Nanobody recognition of an ArsC family transcriptional regulator

The target is an ArsC family transcriptional regulator: MLKFYGIKNCNSVKKAMDYLNSKQIEFEFLDIKKLDEETLDFWLSKRSVLELVNTAGMSARKLGLNKEKLQNLSQDEIKVMILQNPTLIKRPLIVKDDEVFIAKEYESF

The starting nanobody, numbered sequentially along its chain, is: QLQLVESGGGLVQAGGSMRLSCAASRNVDNYVVGWHRQAPGKQRELVAKILQHRIRYADSVKGRFTISRDNTKNTVYLQMNSLKVEDTAVYYCAARQLLEEEYYWGQGTQVTVSS

Modelled complex:
């Protein structure tokens, strides 16, 4: 069963759920704001922080975060930042067959 | 402004132990707090750092030094065991907020290890 991470009041998340439902693909919805370290460690084992983090969104703007600052953070600093601000992660994030898919990548399902 | 005050330095015989303290003027849970040292004629080097529960050590001190914190006292400690003459240096406490480049530094405390 797919693990689908998102925020229910997000248009990109709604579109993704509609797509999966239209394909009769079952999924478990998980609130990304409740992200824990074990889950984040798994995502980072599959995808780079530059792929996972939305540096163009409102969450990044509020923190003054850009790609340059992100590349200069240590892994420990990256984890603290993301766990405190999980809305930095591109949405939706979907775990399928032990792989991580982000944003519109679900369209290949 | 964050103020950092080191204490606990002094003279110790090789093989001995010493604990350094870094008292912060406010809570530093969201700071990268570290101990750095500078021996005569050498560049300042990181010894240990702590960010929340995440700890890193320089290879030269692993297994001998332990960094820890007491948030009720806003204090970060460096326990130094099995001290060697090459550990002789001025030890500085430093802290940096996430996403900031600027460090706050303490005044330093001298550690002298005699043979």
């Amino acid at each position: 069963m797919l693990k689908f991470y998102g925020i229910k009041n997000c248009n990109s998340v709604k579109k993704a759920m509609d797509y999966l439902n239209s394909k009769q693909i079952e999924f478990e919805f998980l609130d990304i704001k409740k992200l824990d370290e074990e889950t984040l460690d798994f995502w980072l084992s599959k995808r780079s922080v530059l792929e996972l983090v939305n540096t163009a969104g409102m969450s990044a703007r509020k923190l003054g975060l850009n790609k340059e600052k992100l590349q200069n953070l240590s892994q420990d600093e990256i984890k603290v930042m993301i766990l405190q601000n999980p809305t930095l992660i591109k949405r939706p994030l979907i775990v399928k067959d032990d792989e991580v898919f982000i944003a519109k990548e679900y369209e290949s399902f | 402004q964050l103020q950092l005050v080191e204490s606990g330095g002094g003279l110790v015989q090789a093989g001995g132990s010493m604990r350094l303290s870094c008292a912060a003027s406010r809570n530093v849970d969201n700071y990268v707090v570290g101990w750095h040292r500078q021996a005569p004629g050498k560049q300042r080097e990181l010894v240990a750092k702590i960010l929340q529960h995440r700890i890193r050590y320089a290879d030269s001190v692993k297994g001998r030094f332990t960094i820890s914190r007491d948030n009720t006292k806003n204090t970060v400690y460096l326990q130094m065991n099995s001290l060697k003459v090459e550990d002789t240096a001025v030890y500085y406490c430093a802290a940096r907020q996430l996403l900031e480049e600027e460090y706050y530094w303490g005044q330093g405390t001298q550690v002298t290890v005699s043979s």

All structures and binding outcomes here are computed predictions, with no measurement behind them.

Mutant 1. The model reports severely impaired binding for L51M. Binder L51, in CDR2, rests against E77 and V80 of a target helix, whereas the methionine variant cannot be placed reliably on the target. Both side chains are hydrophobic, so the branched shape of leucine probably fits this spot better than a longer, more flexible chain. The starting design remains the incumbent.

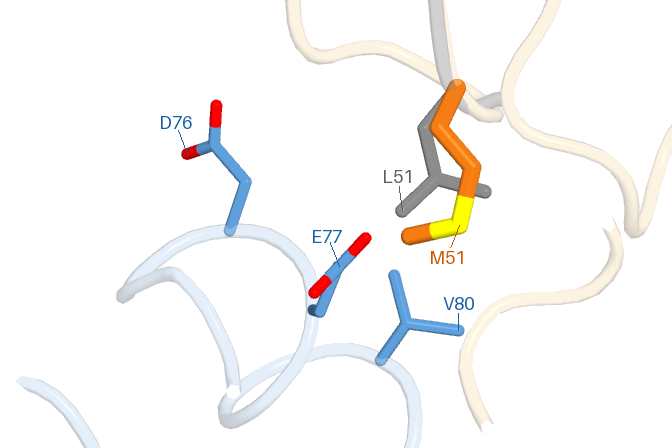
L51M is laid onto the earlier design's pose, with the old side chain in gray, the new one in orange and target D76, E77 and V80 in blue. Each close-up shows one of several predicted models, with close polar atoms joined by dashes; the discussion ignores those that don't recur across predictions.

Mutant 2. Introducing Q52S/R56D is predicted to lower binding. In the incumbent, Q52 touches target V80 and R56 forms a salt bridge with target D76. The mutant yields no trustworthy complex. Serine may be too short to reach V80, and aspartate would offer D76 a like charge, but the two effects cannot be separated.

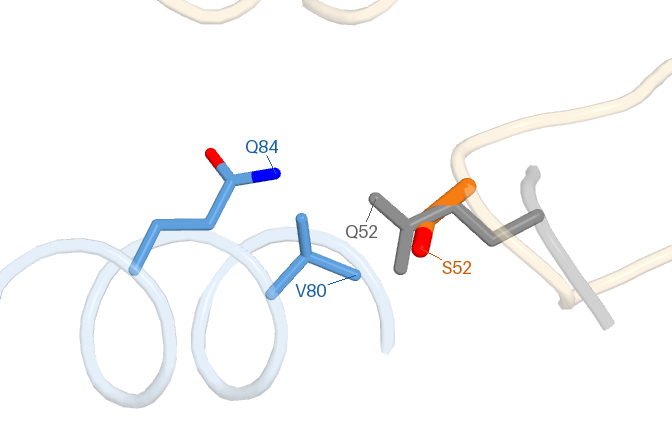
Q52S is shown with target V80 and Q84.

Mutant 3. The binder bearing H53R/L99F falls far short of the incumbent in the model. H53 normally makes a hydrogen bond to target E37, while L99, in CDR3, lies against a hydrophobic patch of target L63, L73 and M81. With the larger side chains, the binding geometry is unresolved. Either could crowd its site, even though arginine seems a natural partner for glutamate.

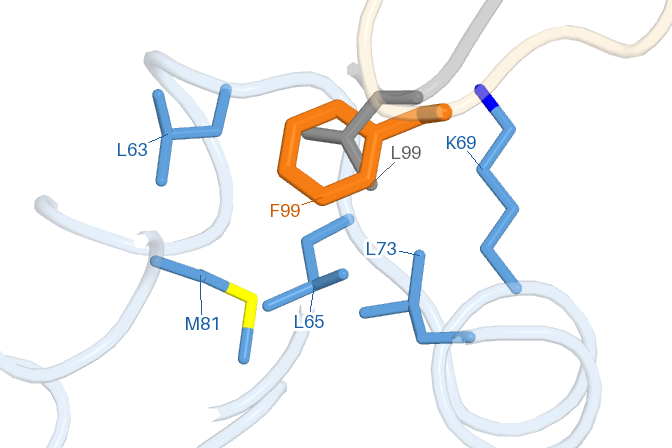
L99F is shown among target L63, L65, K69, L73 and M81.

Mutant 4. The substitution Q52V brings a predicted decline in binding. Glutamine lies against target V80, and replacing it leaves the binder's placement uncertain. A hydrophobic neighbor does not necessarily call for a hydrophobic partner: valine is shorter and branches next to the backbone, so it may lack the reach or disturb the CDR2 loop.

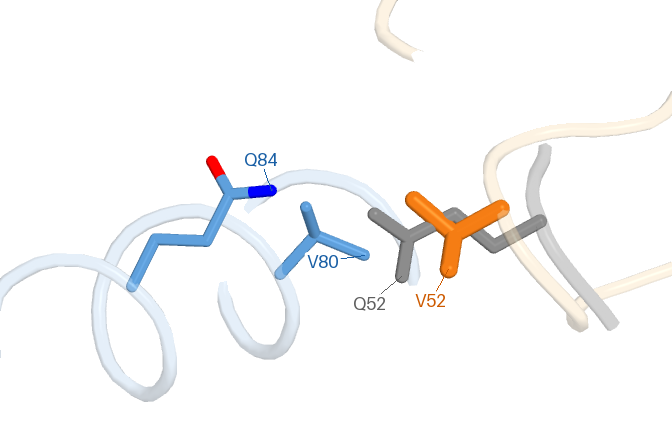
Q52V appears beside target V80 and Q84.

Mutant 5. For R54F, the model returns improved binding. R54 forms a salt bridge with target E37 and leans on D76 and V80. Phenylalanine gives up the charge pair but stays in contact with all three and also reaches target K79. Charged residues have nonpolar carbons in their side chains, and a flat ring plausibly covers these, together with V80, better than flexible arginine does. R54F is carried forward.

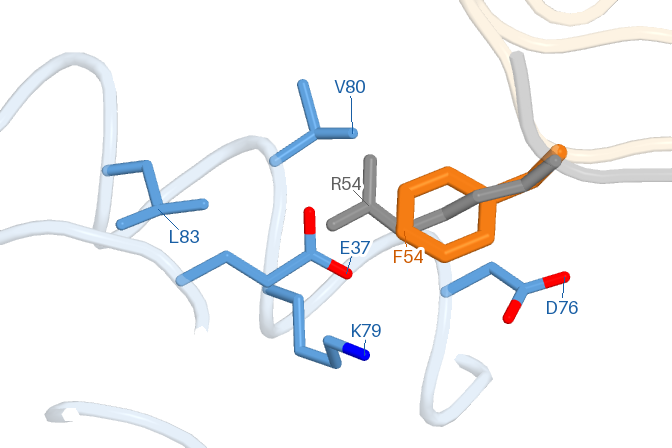
R54F is shown with target E37, D76, K79, V80 and L83.

Mutant 6. Introducing H53N/F54N is expected to weaken binding sharply. The pair replaces both the histidine that bonds to target E37 and the ring that spans E37, D76, K79 and V80, and no dependable complex emerges. Two small amides probably cover too little of this surface, although the share of each is unknown.

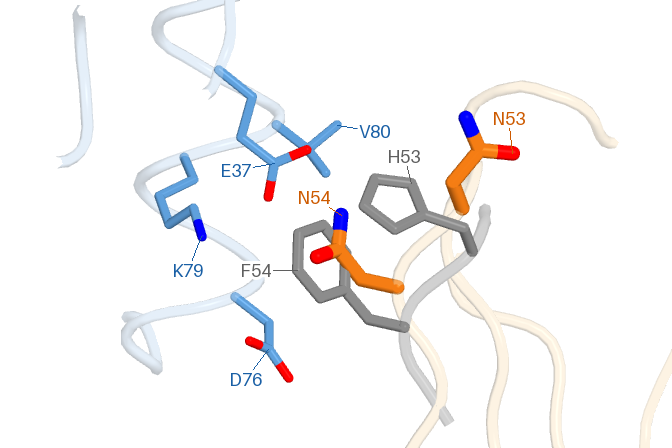
H53N/F54N appears with target E37, D76, K79 and V80.

Mutant 7. The binder bearing F54I is predicted to underperform the incumbent by a wide margin. Phenylalanine contacts target E37, D76, K79 and V80, while the isoleucine variant has no well-defined position on the target. This single substitution suggests that hydrophobicity is not enough at position 54, and that the breadth or flatness of the ring matters.

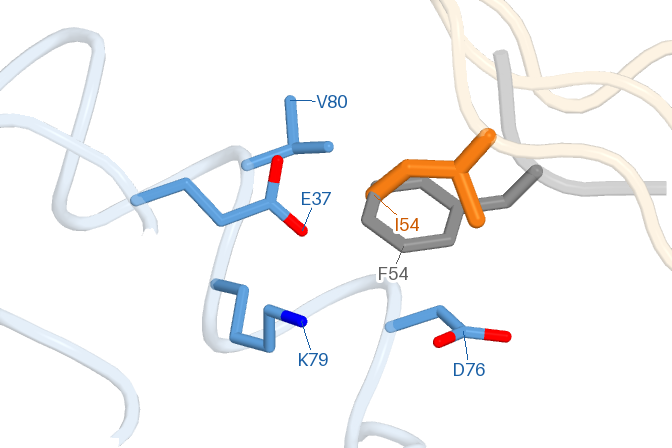
F54I is drawn beside target E37, D76, K79 and V80.

Mutant 8. With F54L/L99I, the computed outcome is a steep decline in binding. The ring over target E37, D76, K79 and V80 is removed, and the leucine that meets target L73 and M81 in the incumbent becomes its differently branched isomer. The resulting complex is too uncertain to interpret. Loss of the ring is a plausible cause, but L99I may contribute.

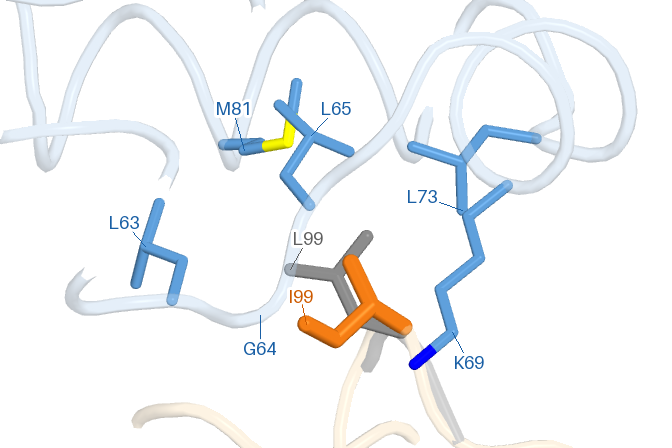
L99I is shown among target L63, G64, L65, K69, L73 and M81.

Mutant 9. The model gives F54Y/L98I improved binding. Tyrosine keeps the ring's contacts with target E37, D76, K79 and V80 and adds a hydrogen bond to E37, presumably through its hydroxyl. In CDR3, L98 touches target E77 and M81, whereas I98 touches L73, E77 and V80. The neighboring binder residue L99 also gains contact with target L65. Either substitution could account for the gain, and both are carried forward.

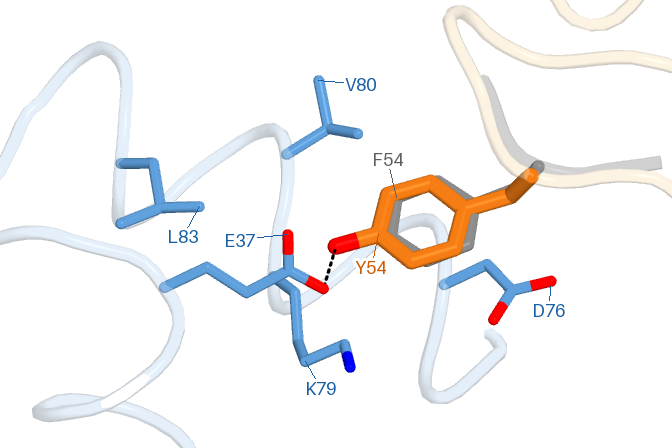
F54Y appears with target E37, D76, K79, V80 and L83.

Mutant 10. Introducing Q52L/I98V is predicted to lower binding greatly. L52 still meets target V80, as glutamine does. V98, one carbon smaller than isoleucine, keeps target E77 but loses L73 and V80, and binder L99 parts from target L65. The thinner packing around CDR3 offers a likely explanation, although a cost from Q52L cannot be excluded.

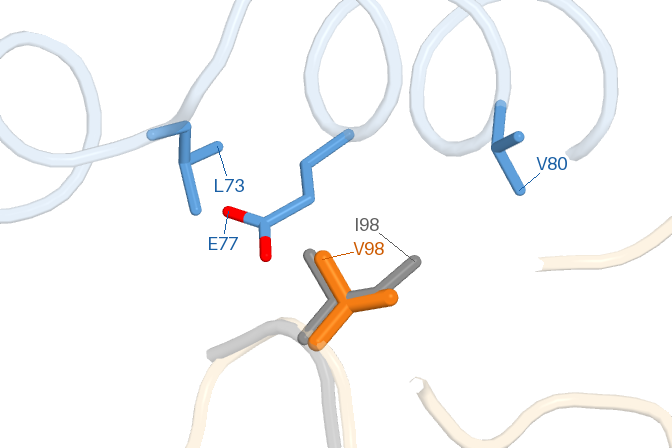
I98V is shown with target L73, E77 and V80.

Mutant 11. The binder bearing Y54R underperforms the incumbent in the model. Arginine replaces tyrosine's hydrogen bond and packing at target E37 with salt bridges to E37 and D76, and still lies along D76, K79 and V80. As in mutant 5, a ring is favored over a complementary charge, perhaps because arginine must shed water and lose mobility to form those pairs.

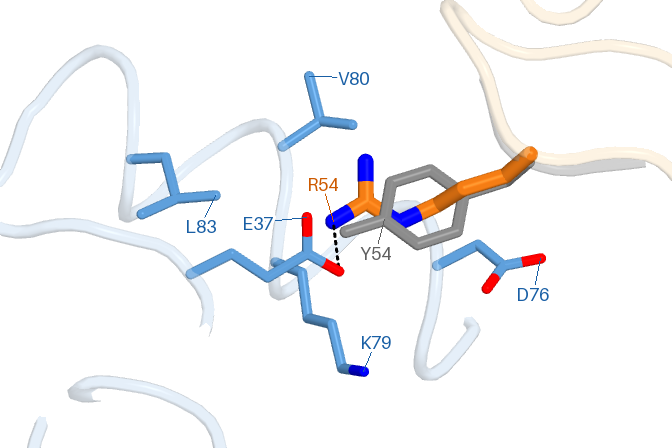
Y54R is drawn with target E37, D76, K79, V80 and L83.

Mutant 12. The substitution Y54N causes a large decline in predicted binding. Tyrosine both bonds to target E37 and covers D76, K79 and V80; with asparagine, the model settles on no reliable arrangement. An amide can donate a hydrogen bond, but this one is probably too short to reach the same partner or cover the same surface.

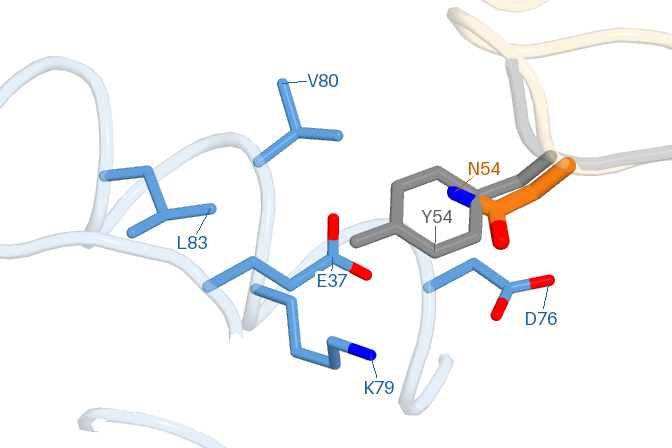
Y54N is shown beside target E37, D76, K79, V80 and L83.

Mutant 13. For H53N/Y54K, the model indicates impaired binding. The hydrogen bond from H53 to target E37 disappears, and N53 finds no lasting partner. K54 trades tyrosine's hydrogen bond for a salt bridge with E37 and retains contact with target D76, K79 and V80, but puts its positive charge near that of K79. The lost histidine bond, the missing ring and repulsion may all contribute.

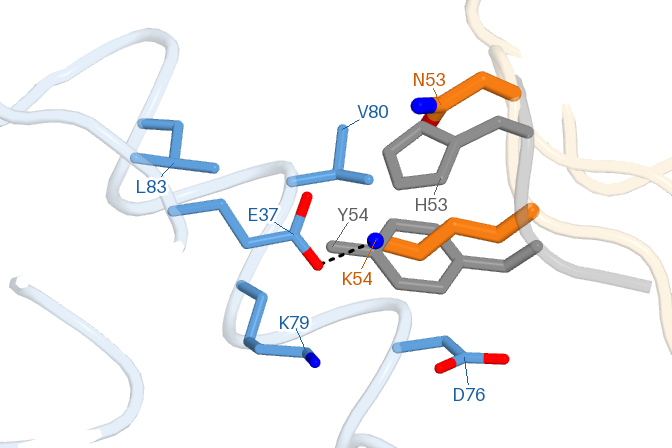
H53N/Y54K appears with target E37, D76, K79 and V80.

Mutant 14. Introducing Y54L/Y103P is expected to reduce binding. Of tyrosine's target partners E37, D76, K79 and V80, L54 retains only D76, and it cannot supply the hydrogen bond. Binder position 103, in CDR3, has no persistent contact with the target before or after. The smaller footprint at 54 fits the decline, though proline could also alter the loop's conformation.

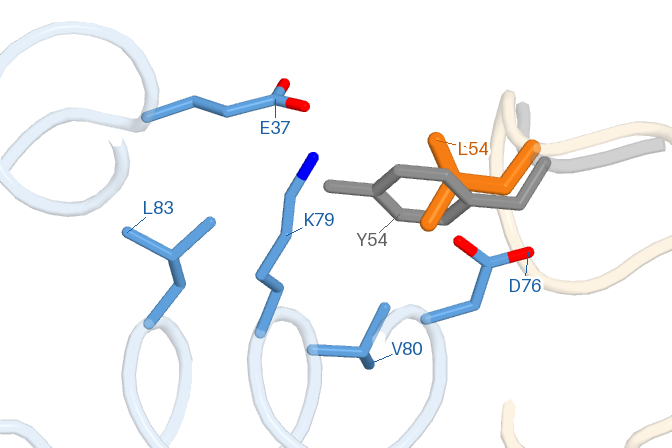
Y54L is drawn beside target E37, D76, K79, V80 and L83.

Mutant 15. The binder bearing D29Y is predicted to outperform the incumbent. Neither aspartate nor tyrosine at this CDR1 position engages the target consistently, so the contacts do not explain the gain. An indirect effect on the loop, where binder N30 bonds to target Q84, is only a possibility. D29Y is carried forward, joining Y54 and I98.

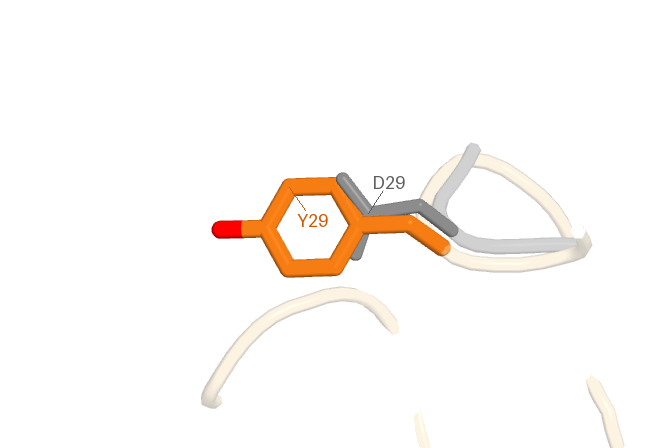
D29Y is shown with no target residue close enough to be drawn.

Mutant 16. With N30H, the computed outcome is a decline in binding. Asparagine makes a hydrogen bond to target Q84, and so does histidine, which leaves the loss unexplained by contacts. The bulkier ring may form the bond with poorer geometry or sit less comfortably in CDR1.

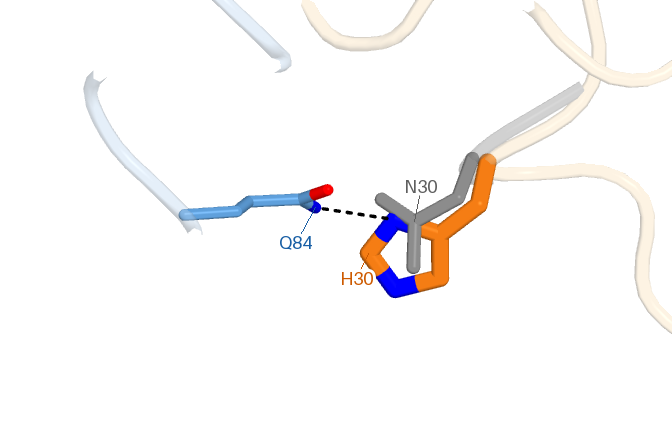
N30H appears beside target Q84.

Mutant 17. The model assigns impaired binding to Y54F/R56M. F54 preserves the ring's packing against target D76, K79 and V80 but lacks the hydroxyl to bond with E37. M56 loses arginine's salt bridge to target D76 and makes no stable contact in its place. These polar links appear to add something beyond packing, although their separate contributions are unresolved.

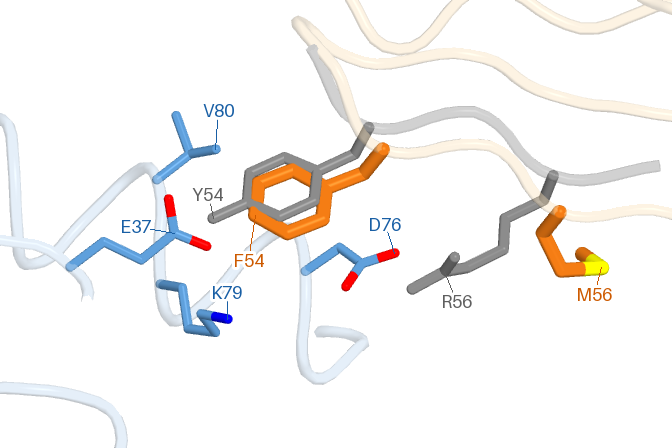
Y54F/R56M is shown with target E37, D76, K79 and V80.

Mutant 18. Introducing Q52V/I98F is predicted to weaken binding severely. V52 keeps the contact with target V80. F98 also keeps V80, but exchanges isoleucine's contacts with target L73 and E77 for one with M81. Elsewhere, binder V32 loses target E77 and binder L99 loses target L65 and M81, while Y54 gains packing against target E37. The bulky ring at 98 may displace its neighbors, but Q52V is unfavorable alone in mutant 4 and may share the responsibility.

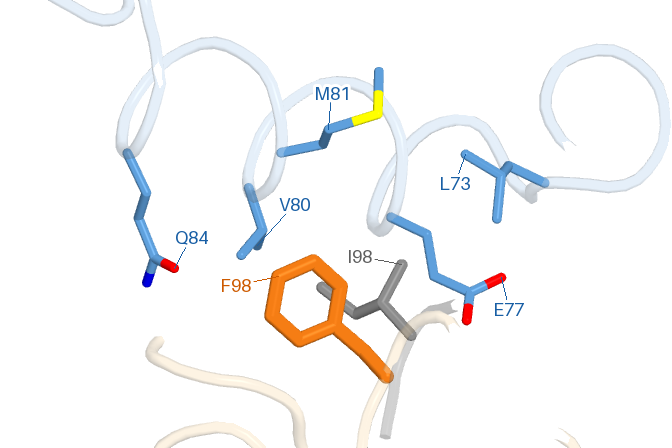
I98F is shown among target L73, E77, V80, M81 and Q84.

The highest-ranked design is mutant 15, which differs from the start by D29Y/R54Y/L98I. Its predicted binding is far better than that of the starting nanobody, and its interface is modelled with moderate confidence.

Its sequence is: QLQLVESGGGLVQAGGSMRLSCAASRNVYNYVVGWHRQAPGKQRELVAKILQHYIRYADSVKGRFTISRDNTKNTVYLQMNSLKVEDTAVYYCAARQILEEEYYWGQGTQVTVSS

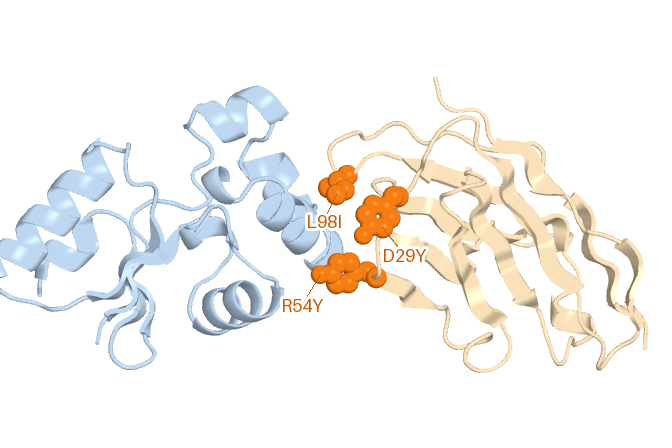
The whole final complex is shown with the target in pale blue, the binder in pale orange and the side chains that differ from the start as orange spheres.

The predictions favor a binder that packs closely around target E77 and V80 and places polar partners around that center. At binder position 54 they favor an aromatic ring across target D76, K79 and V80, with tyrosine also bonding to E37. Aliphatic, small polar and positively charged replacements all fare worse, alone or in combination. Leucine is preferred to methionine at 51. In CDR3, the favored arrangement has I98 against target L73, E77 and V80, and L99 against target L63, L65, L73 and M81, although substitutions at these two positions occur only alongside others.

The favored polar contacts join binder N30 to target Q84, H53 to target E37 and R56 to target D76, while Q52 rests on target V80. Binder V32 packs against target E77 and R96 forms a salt bridge with it, but neither is varied. The predictions argue against removing the ring at 54, shortening Q52, giving up the polar links, or treating hydrophobic side chains of different shape as interchangeable.